A binder for the His-Xaa-Ser system protein HxsD of Dokdonella immobilis faces a problem of mixed chemistry. The site is largely helical, with hydrophobic side chains interspersed among acidic and basic ones, so covering the former risks stripping water from the latter. All structures and binding effects described here are computed predictions, not measurements.

Target sequence: MGTIELRFDAAIFSADVVVRTTYRYSGDFYTSVEHEATTFVVRLAPRSSTVNLALLEERFRTDALDERMREQIREETGEVHAALVTAALREAVPADDAGPTP

Starting minibinder, 92 residues: NKFNFKFLSKKAKKLIKKIFLKLAKKIIKLMQKVTGIKPKFVKGGGDDDDLDIDPEIEREVEEIADEFIEDPNITIDDAFFKTYLVLKKAAQ

The two are predicted to dock like this:
């Protein structure tokens, strides 16, 4: 049973994203995550010969992209939601440019 | 925060759609950075915010924004993640 090694650019992927993605695989794989300079190194070793290895790198990279997007969306949502509410309230105030700030 | 966006002015709804399209462009840029591959549905695409997205894909993003506007039970997080899923599927 061989170990599969996957590398992720630390400028793009946070440790949190890599660890969250890797955890999804811990049921079927022995897993490790190491930070080497500018790279996260993920190692996956199947726990048994019955573990499905089909498209493993593609599956893992897709899951990692999903987790990275969840992180980006969390970062965007707080600021964007506040801006939408503020913009909506300004347009709902009737007739007075100097409307009070709530 | 549970604002009902359904009753906003036409101008405010248009702003929300622009915000969704801006997010879509950020998602596309991050997908390109991760994969090293420019999606088929995008043309042009320097480092600027001037990505030229396939009109059919733009319409799908605008439809998601419309769903978010019309249904107060749809969170902005869910709408944004659905936007990502549309773009990911289109890139396959």
């Amino acid at each position: 049973m061989g170990t599969i090694e996957l590398r992720f650019d630390a400028a793009i992927f946070s440790a949190d994203v890599v660890v969250r993605t890797t955890y999804r695989y811990s049921g079927d794989f022995y897993t490790s995550v190491e930070h080497e300079a500018t790279t996260f190194v993920v190692r996956l070793a199947p726990r048994s010969s019955t573990v499905n290895l089909a498209l493993l790198e593609e599956r893992f990279r897709t899951d990692a992209l999903d987790e990275r997007m969840r992180e980006q969306i969390r970062e965007e949502t707080g600021e964007v939601h506040a801006a939408l509410v503020t913009a909506a309230l300004r347009e709902a105030v009737p007739a007075d440019d100097a409307g009070p700030t709530p | 925060n549970k604002f009902n966006f359904k009753f906003l002015s036409k101008k405010a709804k248009k702003l929300i759609k622009k915000i969704f399209l801006k997010l879509a462009k950020k998602i596309i840029k991050l997908m390109q950075k991760v994969t090293g591959i420019k999606p088929k549905f995008v043309k042009g695409g320097g480092d600027d915010d001037d990505l030229d997205i396939d009109p059919e894909i733009e319409r799908e993003v605008e439809e998601i924004a419309d769903e978010f506007i019309e249904d107060p039970n749809i969170t902005i997080d869910d709408a944004f993640f659905k936007t990502y899923l549309v773009l990911k599927k289109a890139a396959q």

Mutations always refer to the binder. Each mutant is built from and compared with the reference, the best design so far, which is initially the starting sequence.

## Mutant 1

The affinity of F3Q+K33E+Y84F is estimated to be far below that of the reference. In the reference, the binder's loop residue F3 lies against target V85 and L89, while K33 makes no lasting contact. Binder Y84, in helix 3, covers target M69 and hydrogen-bonds to D66, a bond that phenylalanine cannot make. The mutant cannot be placed reliably on the target, so its contacts are unknown.

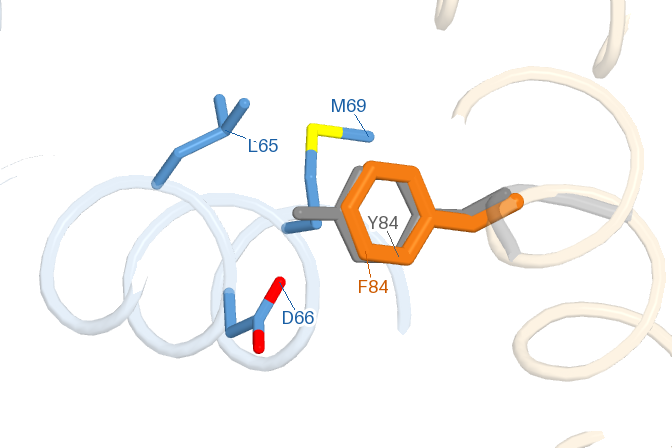
Y84F beside target L65, D66 and M69, with the old side chain gray, the new one orange and target residues blue. These views use one predicted model apiece and draw its polar contacts as dashes; the text goes by what most predictions agree on, which may be fewer bonds.

## Mutant 2

If we introduce K11H+F80M+Y84I, the prediction is looser binding. Binder K11 only grazes target E91, but F80 spans target I73, T77 and V80. Replacing both F80 and Y84 removes broad aromatic surfaces from helix 3, a plausible cost, although the mutant's placement is too uncertain to confirm it.

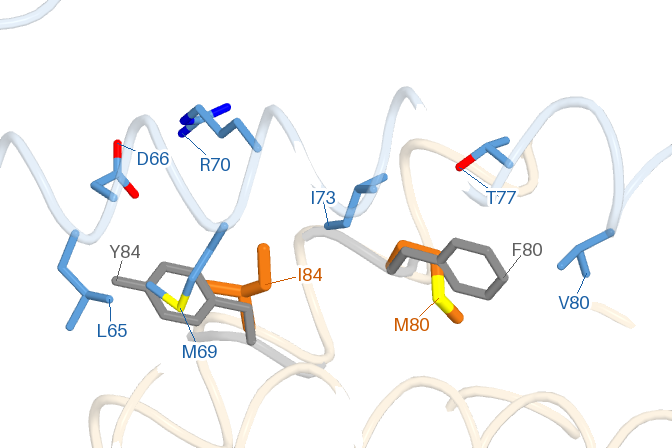
Y84I and F80M with target L65, D66, M69, R70, I73, T77 and V80.

## Mutant 3

In this binder, I16V+L30Q+I76L boosts predicted binding. Binder V16 retains the contact with target L84. In helix 1, Q30 still lies along target M69 and Q72, and its amide adds a hydrogen bond to R68. In helix 3, binder L76 extends beyond target H81 to T77, V80 and L84. Either gain could contribute, despite binder K33 now sitting near the like-charged target R68. This mutant becomes the reference.

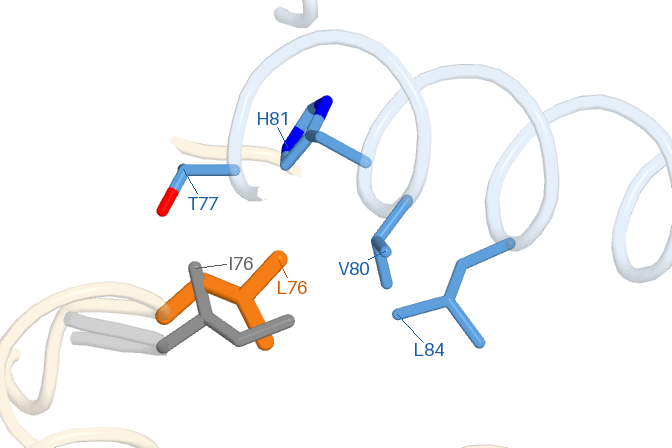
I76L among target T77, V80, H81 and L84.

## Mutant 4

Our model estimates that I19Y+V34E greatly diminishes binding. Both mutations are in helix 1. Y19 keeps the contact with target L84 and adds V80. E34 forms a salt bridge with target R68 but abandons the hydrophobic patch of I12, F13 and L65 that valine covered, and binder Q30 loses its bond to R68. An exposed ion pair may be poor compensation for these losses.

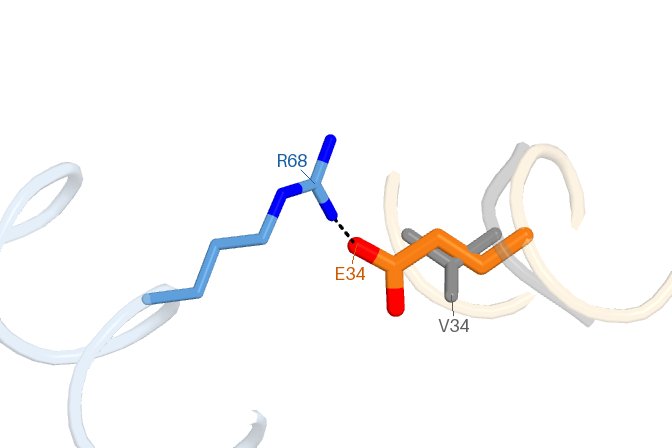
V34E near target R68, with the old binder laid onto the new pose.

## Mutant 5

As a variant of the reference, N1Y+F5G+V16D is predicted to be a much weaker binder. N1 has no persistent contact, whereas binder F5 and V16 both rest on target L84. Glycine removes a ring, and aspartate brings charge to a nonpolar surface. Either could explain why no dependable complex emerges.

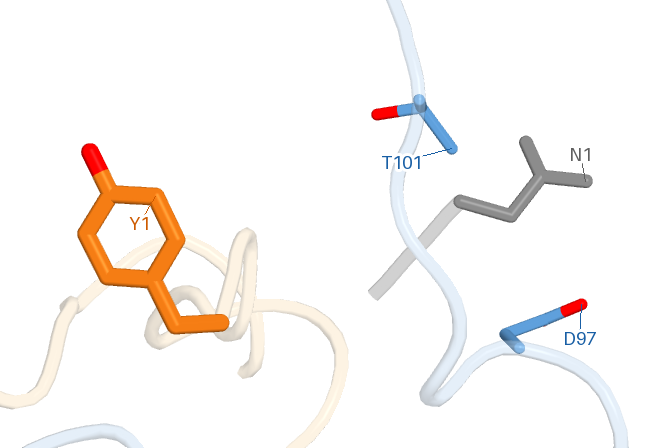
N1Y with target D97 and T101, the mutant laid onto the reference's pose.

## Mutant 6

The N1L+L76T mutant's affinity is estimated to be lower than the reference's. Binder position 1 remains out of steady contact. Binder T76 touches target T77 and hydrogen-bonds to H81, but loses leucine's reach to V80 and L84. A hydroxyl may be costly to bury on this largely nonpolar face, even with a partner.

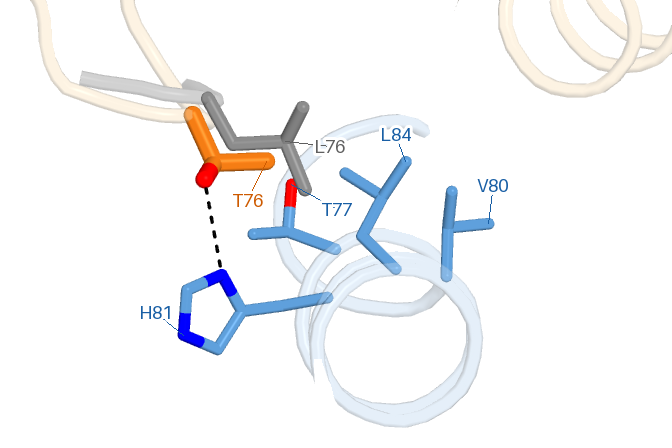
L76T with target T77, V80, H81 and L84.

## Mutant 7

With D77A+F81H, we expect looser binding. Binder D77 hydrogen-bonds to target T77, which alanine merely brushes. Binder H81 stays against target R70 but loses the contact that phenylalanine made with I73. Helix 3 thus gives up both polar and hydrophobic interactions, and their costs cannot be separated.

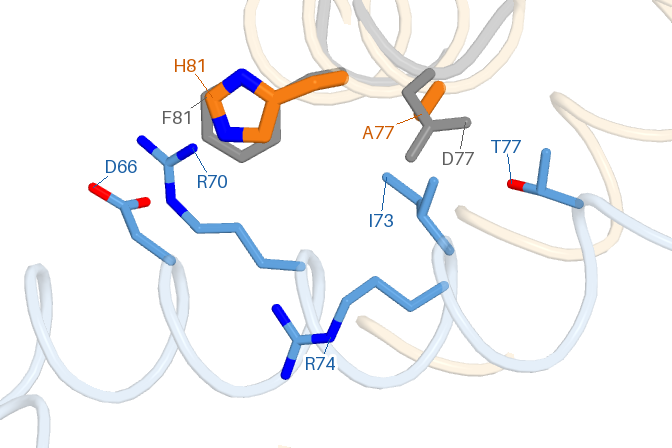
F81H and D77A with target D66, R70, I73, R74 and T77.

## Mutant 8

T35F+D77S reduces predicted binding. Binder F35, in helix 1, contacts target L65 as threonine did, but nearby Q30 loses its bond to target R68, and V34 loses target I12. Binder S77 only skims target I73, R74 and T77. As with alanine, the missing carboxylate may matter, though the bulky ring could also disturb its neighbors.

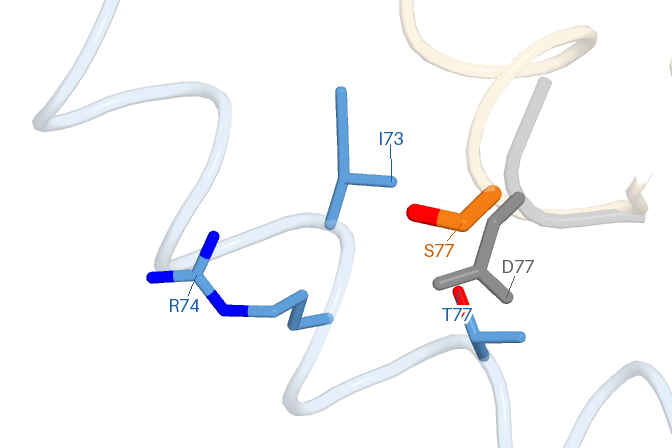
D77S beside target I73, R74 and T77.

## Mutant 9

Our model estimates that Y84D+K88D sharply diminishes binding. In the reference, both binder residues engage target D66, Y84 through a hydrogen bond and K88 through a salt bridge. The mutant has no reliable binding geometry, plausibly because carboxylates in their place would repel D66.

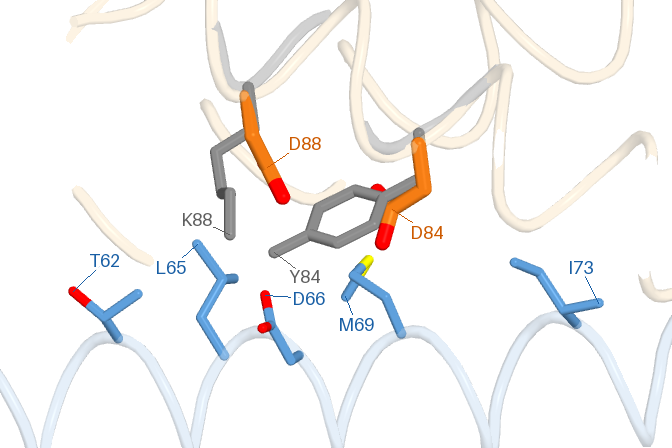
Y84D and K88D with target T62, L65, D66, M69 and I73, the mutant laid onto the reference's pose.

## Mutant 10

K33I+Y84V is predicted to be a far weaker binder than the reference. Isoleucine removes a positive charge near target R68, which ought to be tolerable. Valine, however, has neither tyrosine's hydroxyl for target D66 nor its ring for L65 and M69. This is the likelier cause, though the mutant's position on the target is unresolved.

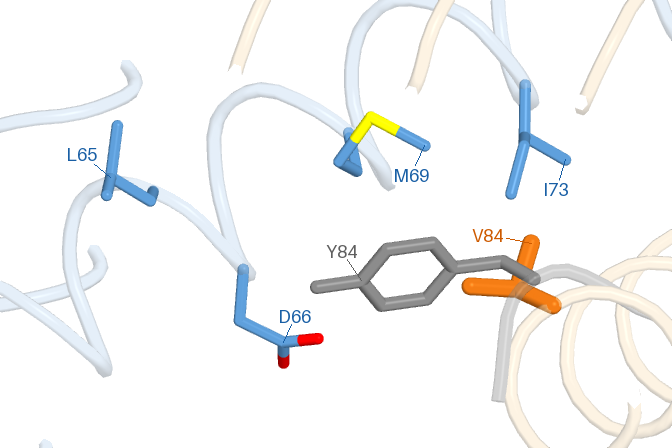
Y84V with target L65, D66, M69 and I73.

## Mutant 11

The affinity of L76A+D77E is estimated to exceed that of the reference. Binder A76 touches only target H81, but binder F80 gains contacts with target T77 and L84, both formerly reached by the leucine. Binder E77, a methylene longer than aspartate, trades the hydrogen bond to target T77 for a salt bridge with R74. The ion pair and the repacking may both help, and position 76 evidently need not be large. This mutant becomes the reference.

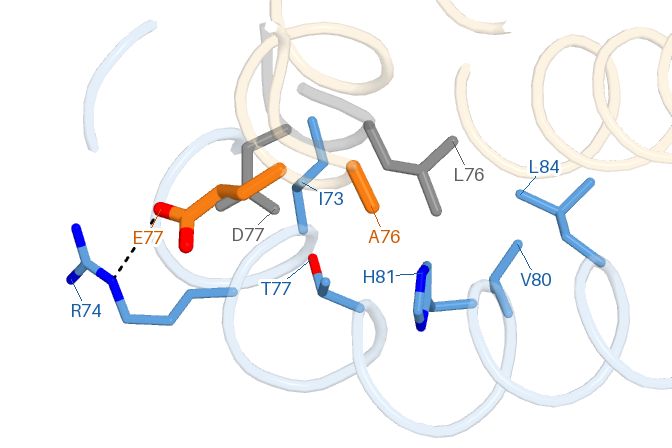
L76A and D77E with target I73, R74, T77, V80, H81 and L84.

## Mutant 12

If we introduce F20W+M31F, the model shows much looser binding. In helix 1, W20 keeps phenylalanine's contact with target L84, but F31 scarcely reaches target M69, against which the flexible methionine fitted. Binder F80 loses target L84, while new contacts appear elsewhere. The larger rings may distort the fit, but the contacts alone do not explain so large a drop.

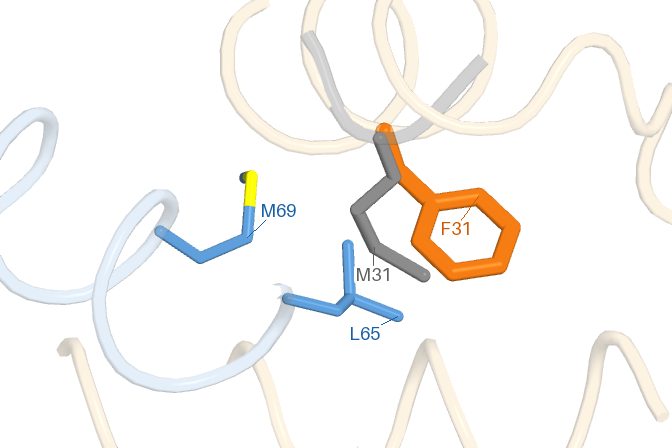
M31F near target L65 and M69.

## Mutant 13

In this binder, Q30I+K88R reduces predicted binding. I30 lies against target R68, M69 and Q72 but cannot hydrogen-bond to R68. Binder R88 preserves the salt bridge with target D66 and adds contact with T62. Together with the earlier gain when glutamine replaced leucine, this suggests a preference for an amide at position 30, although neither mutant isolates it.

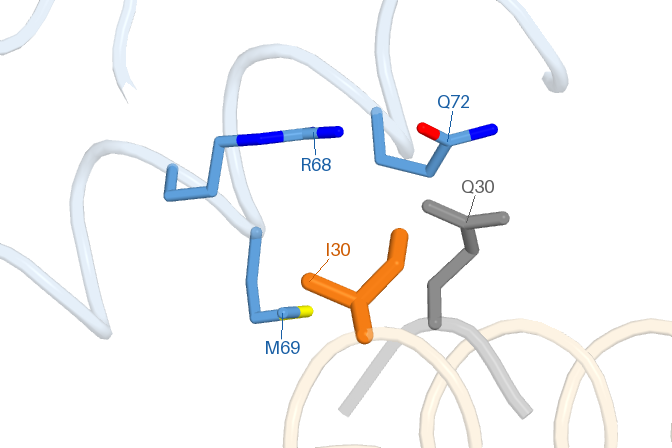
Q30I with target R68, M69 and Q72.

## Mutant 14

Our model estimates that A12D+Y84Q greatly diminishes binding, and it finds no trustworthy placement. Binder A12 sits against target E91, where aspartate would bring like charges together. Glutamine at binder position 84 could donate a hydrogen bond, but lacks the ring that covers target L65 and M69.

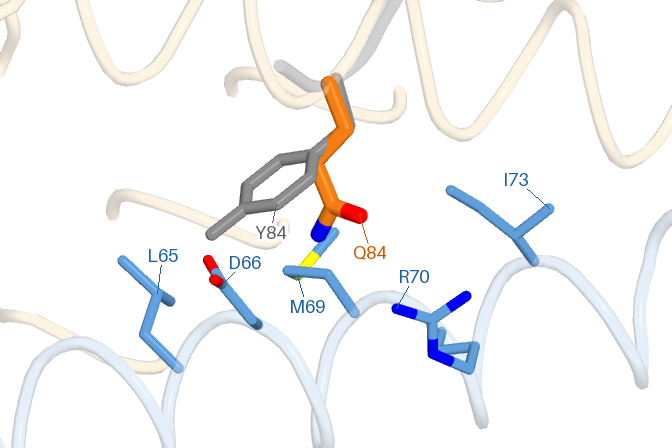
Y84Q with target L65, D66, M69, R70 and I73, the mutant laid onto the reference's pose.

## Mutant 15

As a variant of the reference, L23H+D52I is predicted to be a stronger binder. In helix 1, L23 hardly meets target V80. Histidine rests against both V80 and E76 and hydrogen-bonds to the latter, suiting a boundary between nonpolar and charged surface. Binder loop position 52 has no steady contact before or after, so H23 is the likelier contributor, though an indirect effect of I52 remains possible. This mutant becomes the reference.

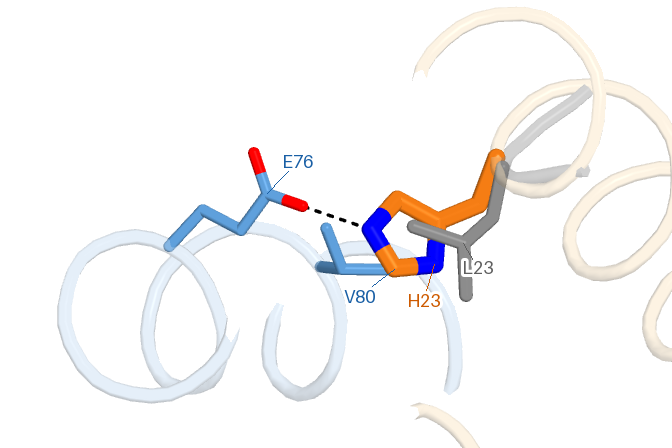
L23H beside target E76 and V80.

## Mutant 16

The affinity of L15I+H23Q+T35V is estimated to fall below the reference's. Binder I15, in helix 1, keeps target E91 but loses A87, while V35 still meets target L65. Binder Q23 retains target V80 but loses E76, suggesting that polarity without the right geometry is insufficient. New salt bridges from binder E77 and D78 to target R70 apparently do not compensate.

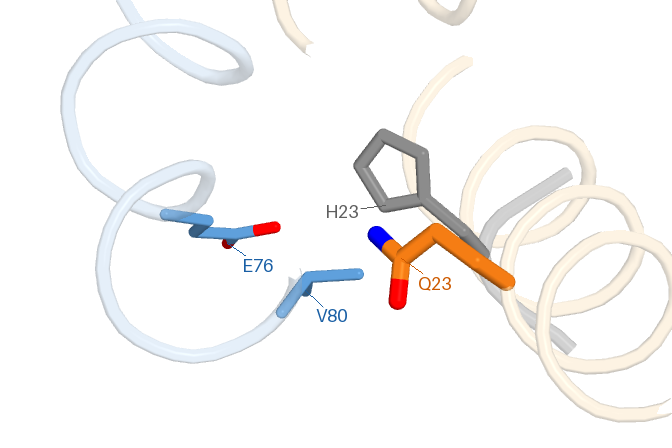
H23Q beside target E76 and V80.

## Mutant 17

With L15H+F68L, we expect much looser binding. Binder H15 preserves leucine's contacts with target A87 and E91, but L68, in helix 2, makes only marginal contact with target L84, which phenylalanine covered. Binder V16 also leaves L84, and H23 loses its bond to target E76. The mutations may therefore shift helix 1.

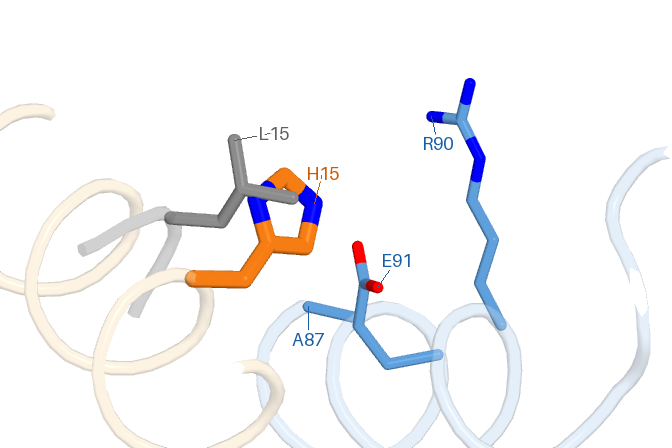
L15H with target A87, R90 and E91.

## What the target favors

The best design is mutant 15, which carries I16V+L23H+L30Q+D52I+I76A+D77E. Its interface is modelled with confidence, and it is predicted to bind far better than the starting design.

Final sequence: NKFNFKFLSKKAKKLVKKIFLKHAKKIIKQMQKVTGIKPKFVKGGGDDDDLIIDPEIEREVEEIADEFIEDPNITAEDAFFKTYLVLKKAAQ

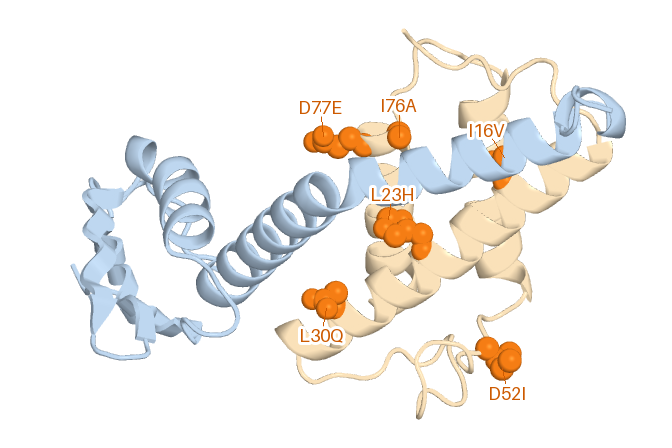
The final complex, with the target pale blue, the binder pale orange and side chains that differ from the start as orange spheres.

Because mutations came in groups, individual preferences remain inferences. The predictions favor continuous hydrophobic cover: binder F3, F5, V16, I19, F20, F68 and F80 around target V80, L84, V85 and L89, L15 against target A87, and M31 and V34 against target M69, L65, I12 and F13. Binder position 76 can be as small as alanine when F80 covers the neighboring surface.

Along this cover, the predictions favor polar partners of suitable reach: binder H23 for target E76, Q30 for R68, E77 for R74, and Y84 and K88 for D66. Tyrosine at binder position 84 offers both a ring and a hydroxyl, and every mutant lacking it fares worse in the model.

The predictions disfavor acids facing target D66 or E91, charges on the hydrophobic patches, short uncharged side chains at binder position 77, and added bulk at binder positions 20 and 31 together. A new hydrogen bond or salt bridge appears most useful when the surrounding hydrophobic cover survives.